Q: The target is a TraR/DksA family transcriptional regulator from Oceanospirillaceae.

Target sequence: MDREQLERCHEALIKLKQELSEEIASLEQSARPVQLDQQAVGRVSRGDAMQQQSMALANLEQCRQRMQEVMHAEQRFSEAEYGYCEHCDSVISLPRLLARPESRFCLSCQSAVERTQ

Starting nanobody, numbered sequentially along the chain: QVQLVESGGGLVQAGGSLRLSCAASGYTSSIYAYGWFRQAPGKEREGVAAMAILGDLPLYADSVKGRFTISRDKGKNTVYLQMDSLKPEDTATYYCAAQSIGLRRGQYDHWGQGTQVTVSS

The predicted pose of the binder on its target:
């Protein structure tokens, strides 16, 4: 990678971080405990509200996990180590980094990790 | 193809301060990180401070943490080392170094000629 390509990946990472921060804030509001007025809300409406909360909590966990990977990638930039697979030390492809700037592994190593789960 | 020139060294009393400058020229778009190193007579060269051009977190040797600060002026291709609370043990030749993109952390391929810092008791 050259400097322009690294700057593009860094910009993509910053944009992702901002998007995740906003999404986490929104999901935290949707995941708040449901309080329902017993006179205004029936059992079906209460069930729908609890399902929406459960989906928001699941999505929130996914966003928080991805945010951790983003923060790890920021540290890799500060260490001048960004763009190398953390398992085999090979260069991660530019298309992969532009699509997923928080990537820690090359495709081969990512596939291997997924197979052992 | 990259030139690094240090300046700002000199003689200073213990407890005093100096600010070193490193002017980078040539093909500076190839640089991923800058570092400051020092070498005292009879000792091996050691890393003092480093910063990547796309990172927010400088790195420091434990012996200088809290006393030295690395910074960069992006517009002038200049890297600085602010040295405060200087001790006689800080006496050394100080070198600016650069790591090109494609090298791994700690692999510096461009070096300045050095500037002498002498701290008297």
């Amino acid at each position: 990678m050259d400097r322009e390509q690294l700057e593009r990946c860094h910009e993509a990472l910053i944009k992702l971080k901002q998007e995740l921060s906003e999404e986490i804030a929104s999901l935290e509001q949707s995941a708040r405990p449901v309080q329902l007025d017993q006179q205004a809300v029936g059992r079906v409406s209460r069930g729908d509200a609890m399902q929406q909360q459960s989906m928001a909590l699941a999505n929130l966990e996914q966003c928080r996990q991805r945010m951790q990977e983003v923060m790890h990638a920021e540290q890799r930039f500060s260490e001048a180590e960004y763009g190398y697979c953390e398992h085999c030390d090979s260069v991660i492809s530019l298309p992969r980094l532009l699509a997923r700037p928080e990537s820690r592994f090359c495709l081969s190593c990512q596939s291997a990790v997924e197979r052992t789960q | 193809q990259v030139q690094l020139v240090e300046s700002g060294g000199g003689l200073v009393q213990a407890g005093g301060s100096l600010r070193l400058s490193c002017a980078a020229s040539g093909y500076t778009s190839s640089i991923y990180a800058y570092g400051w190193f020092r070498q005292a007579p009879g000792k091996e060269r050691e890393g003092v401070a480093a910063m990547a051009i796309l990172g927010d977190l400088p790195l420091y040797a434990d012996s200088v943490k809290g006393r030295f600060t690395i910074s960069r002026d992006k517009g002038k291709n200049t890297v600085y080392l602010q040295m405060d609370s200087l001790k006689p043990e800080d006496t050394a030749t100080y070198y600016c170094a650069a790591q090109s993109i494609g090298l791994r952390r700690g692999q510096y391929d461009h070096w300045g000629q050095g500037t002498q810092v002498t701290v008297s008791s």

A: Every structure and binding effect here is computed, not measured.

Q: The first trial is S29T/Y32W/L54Y. True or false: it binds less tightly than the starting design, our baseline.

A: True, it is predicted to bind less tightly. In CDR1, T29 grazes target R3 as serine did, and W32 moves its hydrogen bond from the backbone of target Y82 to that of F77. In CDR2, Y54 keeps leucine's packing against target L6, E7, H10 and F77 but loses its backbone hydrogen bond to H10. No single swap can be blamed.

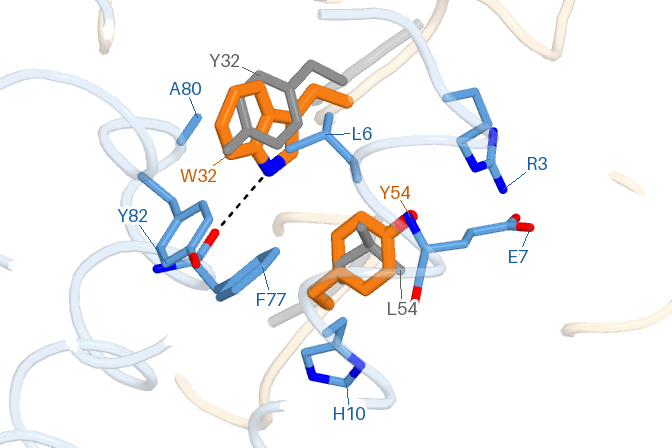
L54Y and Y32W near target L6, H10, F77 and Y82, with old side chains gray, new ones orange and target residues blue. The close-ups each come from a single predicted structure, whose polar contacts are dashed; only those that persist from model to model count as bonds in the text.

Q: Describe the binding consequence of T28Y/S29E/R104W or two.

A: Steep decline, with no reliable complex predicted. Binder T28 had a backbone hydrogen bond to target R3, and R104 in CDR3 formed salt bridges with target E81 and D89. Tryptophan cannot pair with those charges, a plausible cause, though the CDR1 swaps may contribute.

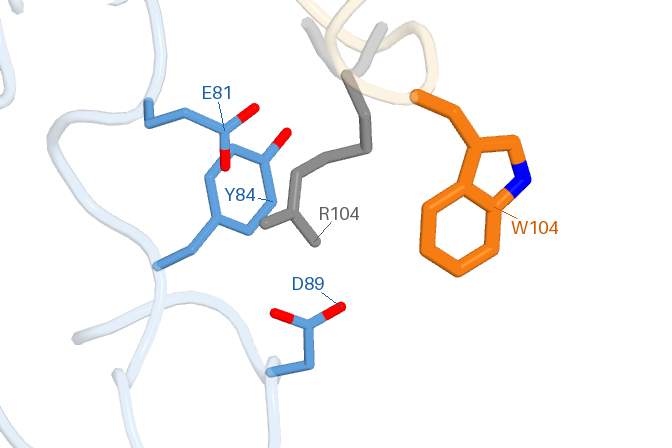
R104W laid onto the earlier pose, near target E81, Y84 and D89.

Q: Is Y32W alone a gain or a loss?

A: Seemingly neither; the prediction is a wash. The larger ring still rests on target L6 and A80, adding contact with E81 while giving up the hydrogen bond to Y82. The first trial's loss therefore probably involved the other swaps.

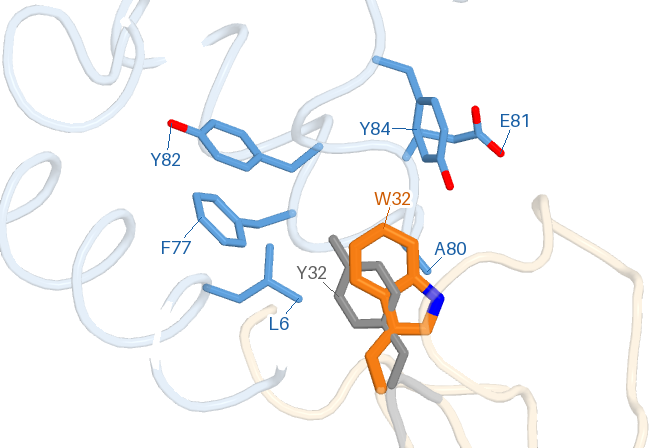
Y32W beside target L6, A80, E81 and Y82.

Q: Is the D56F variant a poorer binder than the baseline?

A: No, it is predicted to be better. Aspartate at this CDR2 position offered only a backbone hydrogen bond to target S78. Phenylalanine keeps that and lies against target H10, L13, I14, E74 and F77. Covering this largely hydrophobic helical patch apparently outweighs the backbone hydrogen bonds lost at binder T28 and G102. D56F joins the baseline.

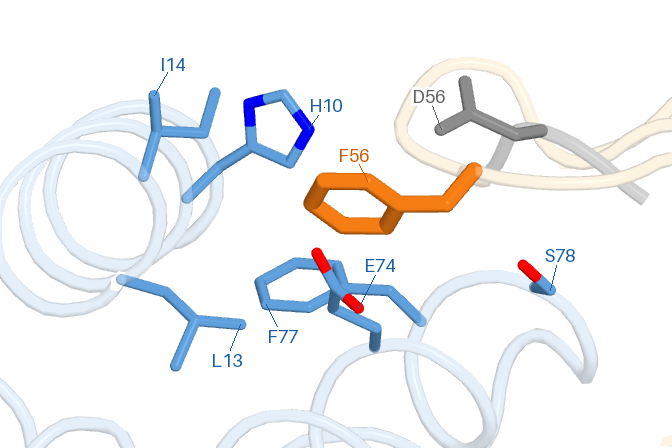
D56F among target H10, L13, I14, E74 and F77.

Q: Predict the effect of S29D on complex formation.

A: It should leave complex formation about the same. In the current baseline, binder S29 has a backbone hydrogen bond to target R3. Aspartate only brushes that arginine and forms no salt bridge despite the opposite charge. Serine stays.

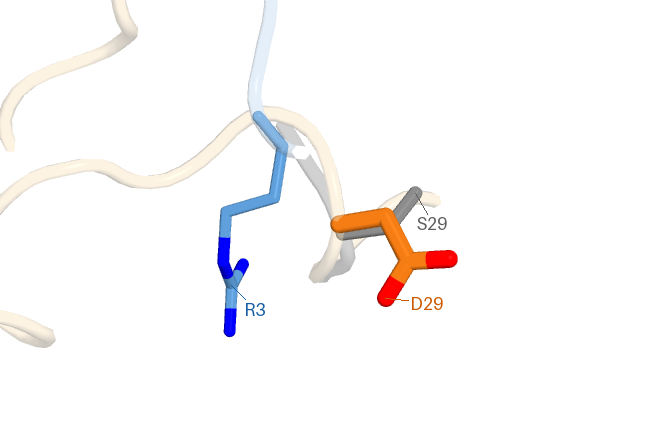
S29D next to target R3.

Q: True or false: G55L binds less tightly than the baseline.

A: True, far less tightly by prediction, and no convincing complex emerges. Binder G55 only skims target F77 and S78, but it lies between two well-packed CDR2 residues. The loop may need glycine's backbone freedom, or may have no room for a side chain.

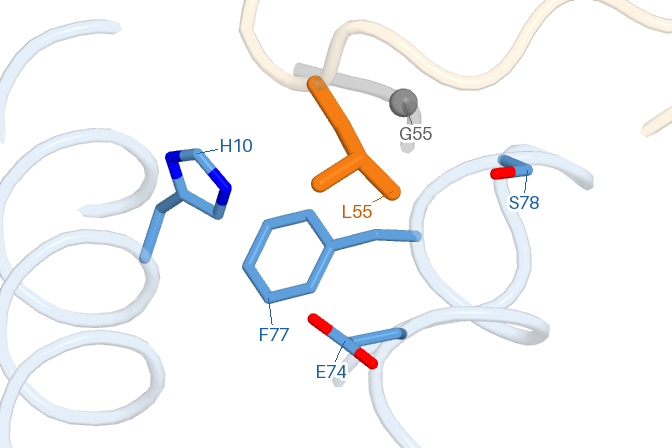
G55L near target H10, E74, F77 and S78.

Q: What does L54V do to binding?

A: Decline, the prediction says. The shorter valine still meets target L6, E7 and H10, but loses contact with F77 and the backbone hydrogen bond to H10. Binder F56 also slips off target L13 and E74. This position seems to need reach as well as hydrophobicity.

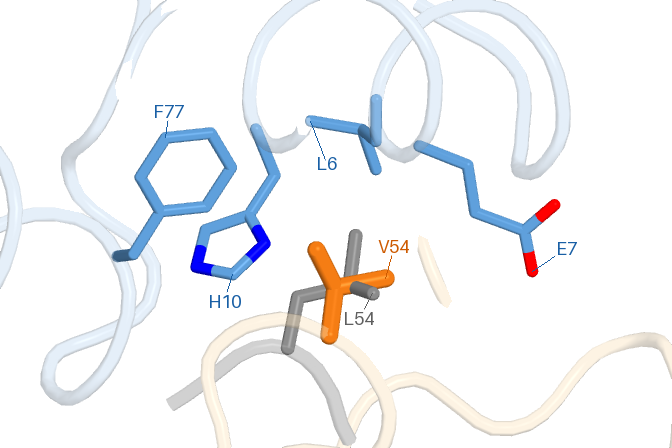
L54V beside target L6, E7, H10 and F77.

Q: Gain or loss for F56G?

A: Seemingly a loss, as modelled. Glycine gives up the ring's packing and hardly reaches target H10, E74 and S78. Binder L54 also loses its packing against target H10 and F77, suggesting that the two side chains support each other.

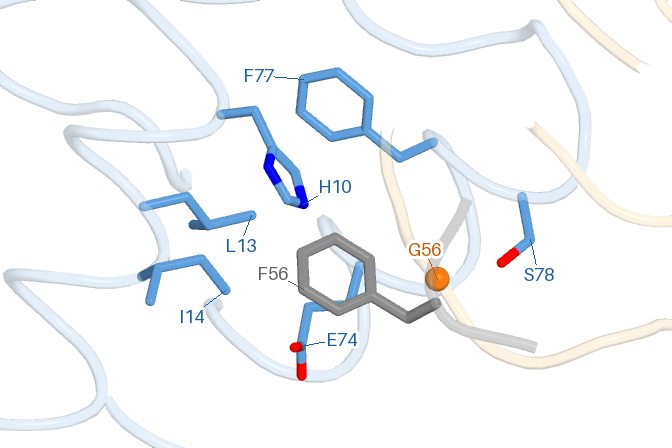
F56G near target H10, L13, I14, E74 and F77.

Q: Does L54D make a poorer binder?

A: Yes, a far poorer one in the prediction, with no trustworthy binding arrangement. Aspartate would put a negative charge where leucine met the target's hydrophobic L6 and F77, and close to its acidic E7. Burying that charge is probably costly.

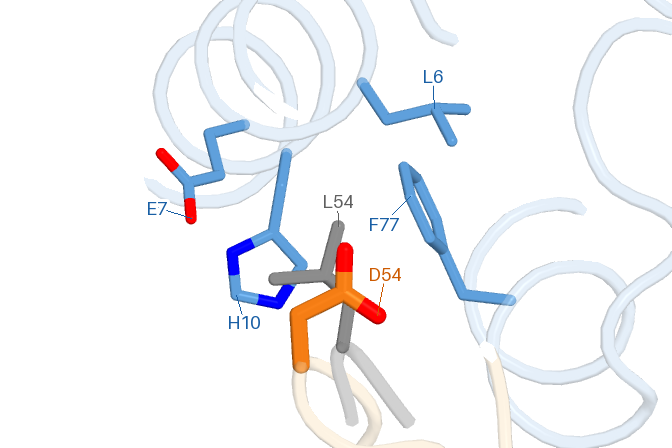
L54D laid onto the earlier pose, near target L6, E7, H10 and F77.

Q: What is the outlook for complex formation with R104V?

A: It is predicted to be strongly disfavoured, and the binder cannot be placed reliably. Valine can neither form arginine's salt bridges with target E81 and D89 nor match its reach along Y84. This single swap indicates that the arginine matters, despite the like charge of target R76 nearby.

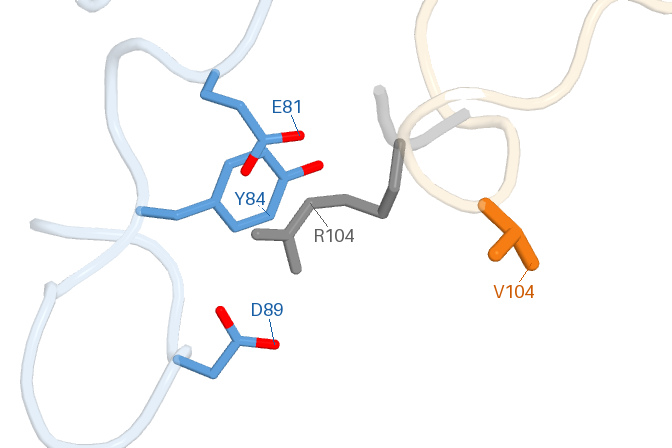
R104V laid onto the earlier pose, near target E81, Y84 and D89.

Q: True or false: F56H binds less tightly than the baseline.

A: True, in the prediction. Histidine keeps the backbone hydrogen bond to target S78, but packs only against E74, losing H10, L13, I14 and F77. A smaller, more polar ring seems a poor match for that patch.

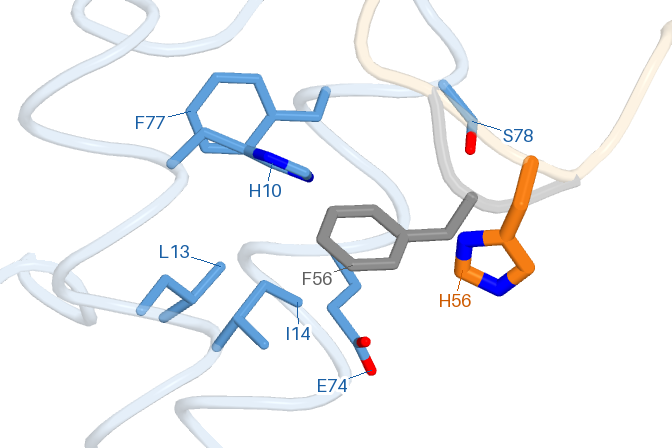
F56H among target H10, L13, I14, E74 and F77.

Q: Sum up the binding consequence of L54Q/L57F/L59E.

A: A large predicted decline, leaving no dependable complex. Polar glutamine replaces the leucine against target L6 and F77, a ring arrives beside target S78, and glutamate puts a like charge where binder L59 touched target E79. Any of these CDR2 swaps could be responsible.

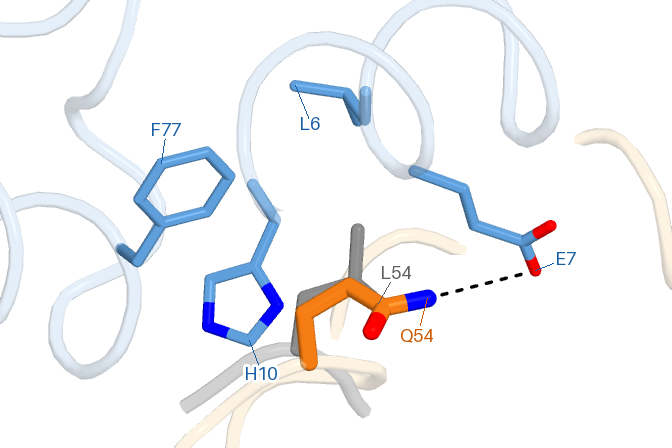
L54Q near target L6, E7, H10 and F77.

Q: Is L54F/L57H/R105G a gain or a loss?

A: Seemingly a gain, as computed. Binder F54 keeps all of leucine's contacts and reaches target R3 too. H57 retains the backbone hydrogen bond to target S78, packs against Q75 and S78, and hydrogen-bonds to Q75. In CDR3, G105 gives up arginine's packing and its salt bridge with target E79, but keeps the backbone hydrogen bond to E81 and adds one to the backbone of A80. The credit cannot be divided, and all three join the baseline.

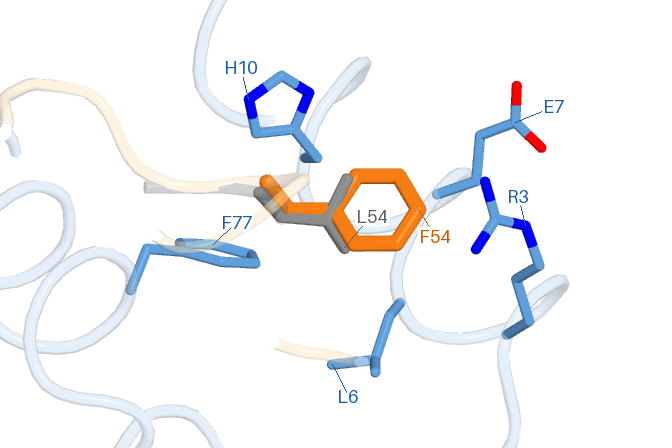
L54F among target R3, L6, E7, H10 and F77.

Q: Is the A52V variant a poorer binder than this baseline?

A: Yes, it is predicted to be poorer. Valine sits against target S78 as alanine did, but its CDR2 neighbours suffer: F54 loses target R3, F56 its hydrogen bond to S78, and H57 its packing against Q75. The added bulk probably nudges the loop out of place.

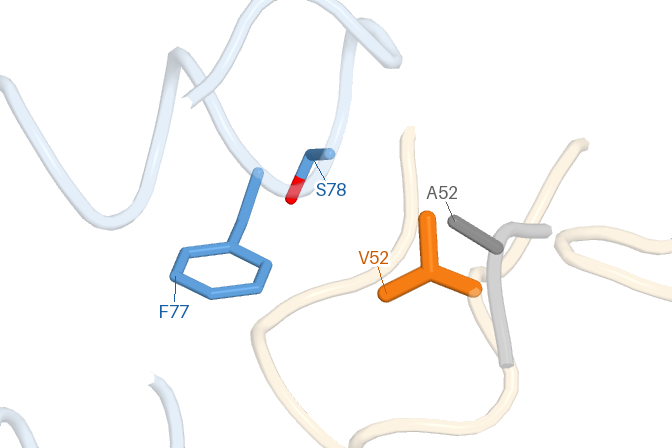
A52V beside target F77 and S78.

Q: Predict the effect of F54A/F56W/I101V on complex formation.

A: It is predicted to be heavily disfavoured, with no credible docked structure. Alanine removes the ring against target L6, H10 and F77, tryptophan enlarges the one against L13 and I14, and valine shortens the CDR3 side chain touching target D2 and R3. Losing binder F54 is a reasonable suspect given L54V, but it is not isolated.

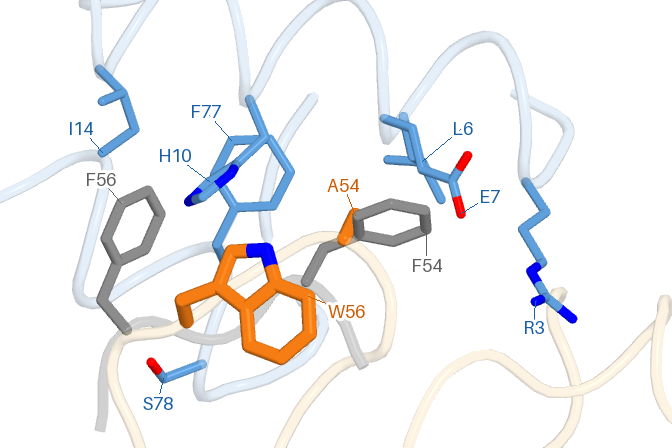
F54A and F56W near target L6, H10, I14 and F77.

Q: True or false: Y32G binds less tightly than the baseline.

A: False; it is predicted to bind more tightly. Tyrosine lay against target L6 and A80 and hydrogen-bonded to the backbone of F77, whereas glycine makes no lasting contact with the target. The contacts do not explain the gain. Y32G joins the baseline.

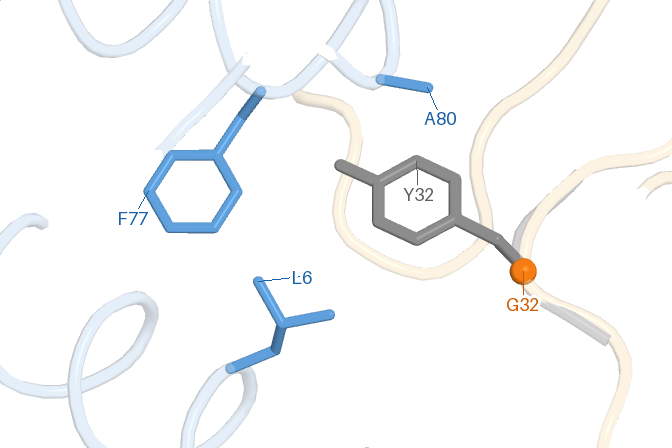
Y32G near target L6, F77 and A80.

Q: In a word or two, what does F56A do to binding?

A: Sharp decline, by prediction. The backbone hydrogen bond to target S78 survives, but all the packing against H10, L13, I14, E74 and F77 disappears. That points to the ring as this position's main contribution, though it does not explain why the drop is larger than for glycine in an earlier baseline.

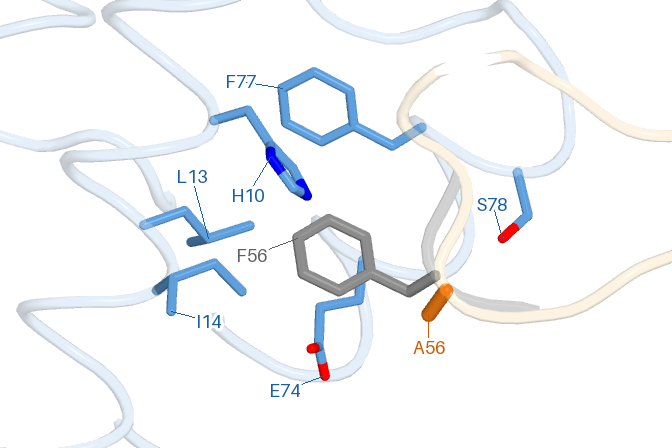
F56A near target H10, L13, I14, E74 and F77.

Q: Which design comes out best overall?

A: The one carrying Y32G/L54F/D56F/L57H/R105G. It is predicted to bind far better than the starting design, with a confidently modelled interface.

Final sequence: QVQLVESGGGLVQAGGSLRLSCAASGYTSSIGAYGWFRQAPGKEREGVAAMAIFGFHPLYADSVKGRFTISRDKGKNTVYLQMDSLKPEDTATYYCAAQSIGLRGGQYDHWGQGTQVTVSS

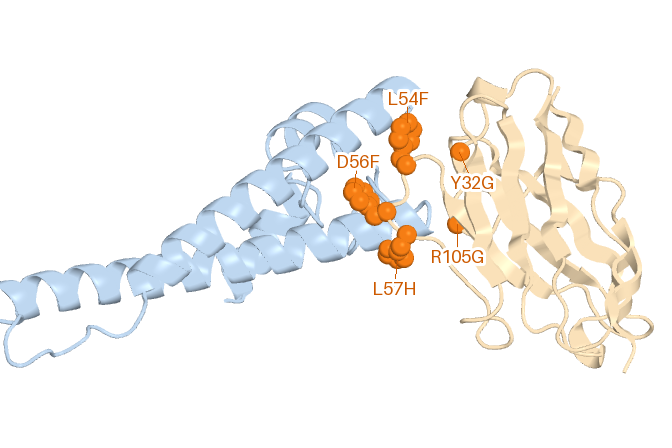
The final complex, with the target pale blue, the binder pale orange and side chains that differ from the start as orange spheres.

Q: What does this target want from a binder?

A: The predictions favour two large hydrophobic side chains in CDR2. Binder position 56 does best with phenylalanine, covering target H10, L13, I14, E74 and F77. Position 54 suits leucine or phenylalanine, against target L6, E7, H10 and F77. In CDR3, they favour arginine at 104, paired with target E81 and D89 and resting on Y84.

Around those anchors, they favour small binder residues: alanine at 52, glycine at 55 and, for unclear reasons, glycine at 32. Histidine at 57, bonding to target Q75 and S78, and glycine at 105, bonding through its backbone to target A80 and E81, belong to the best design, although their individual value is unknown.

The predictions argue against shortening 54 or making it acidic, putting small or polar residues at 56, adding bulk at 52 or 55, and trading R104 for a hydrophobic side chain.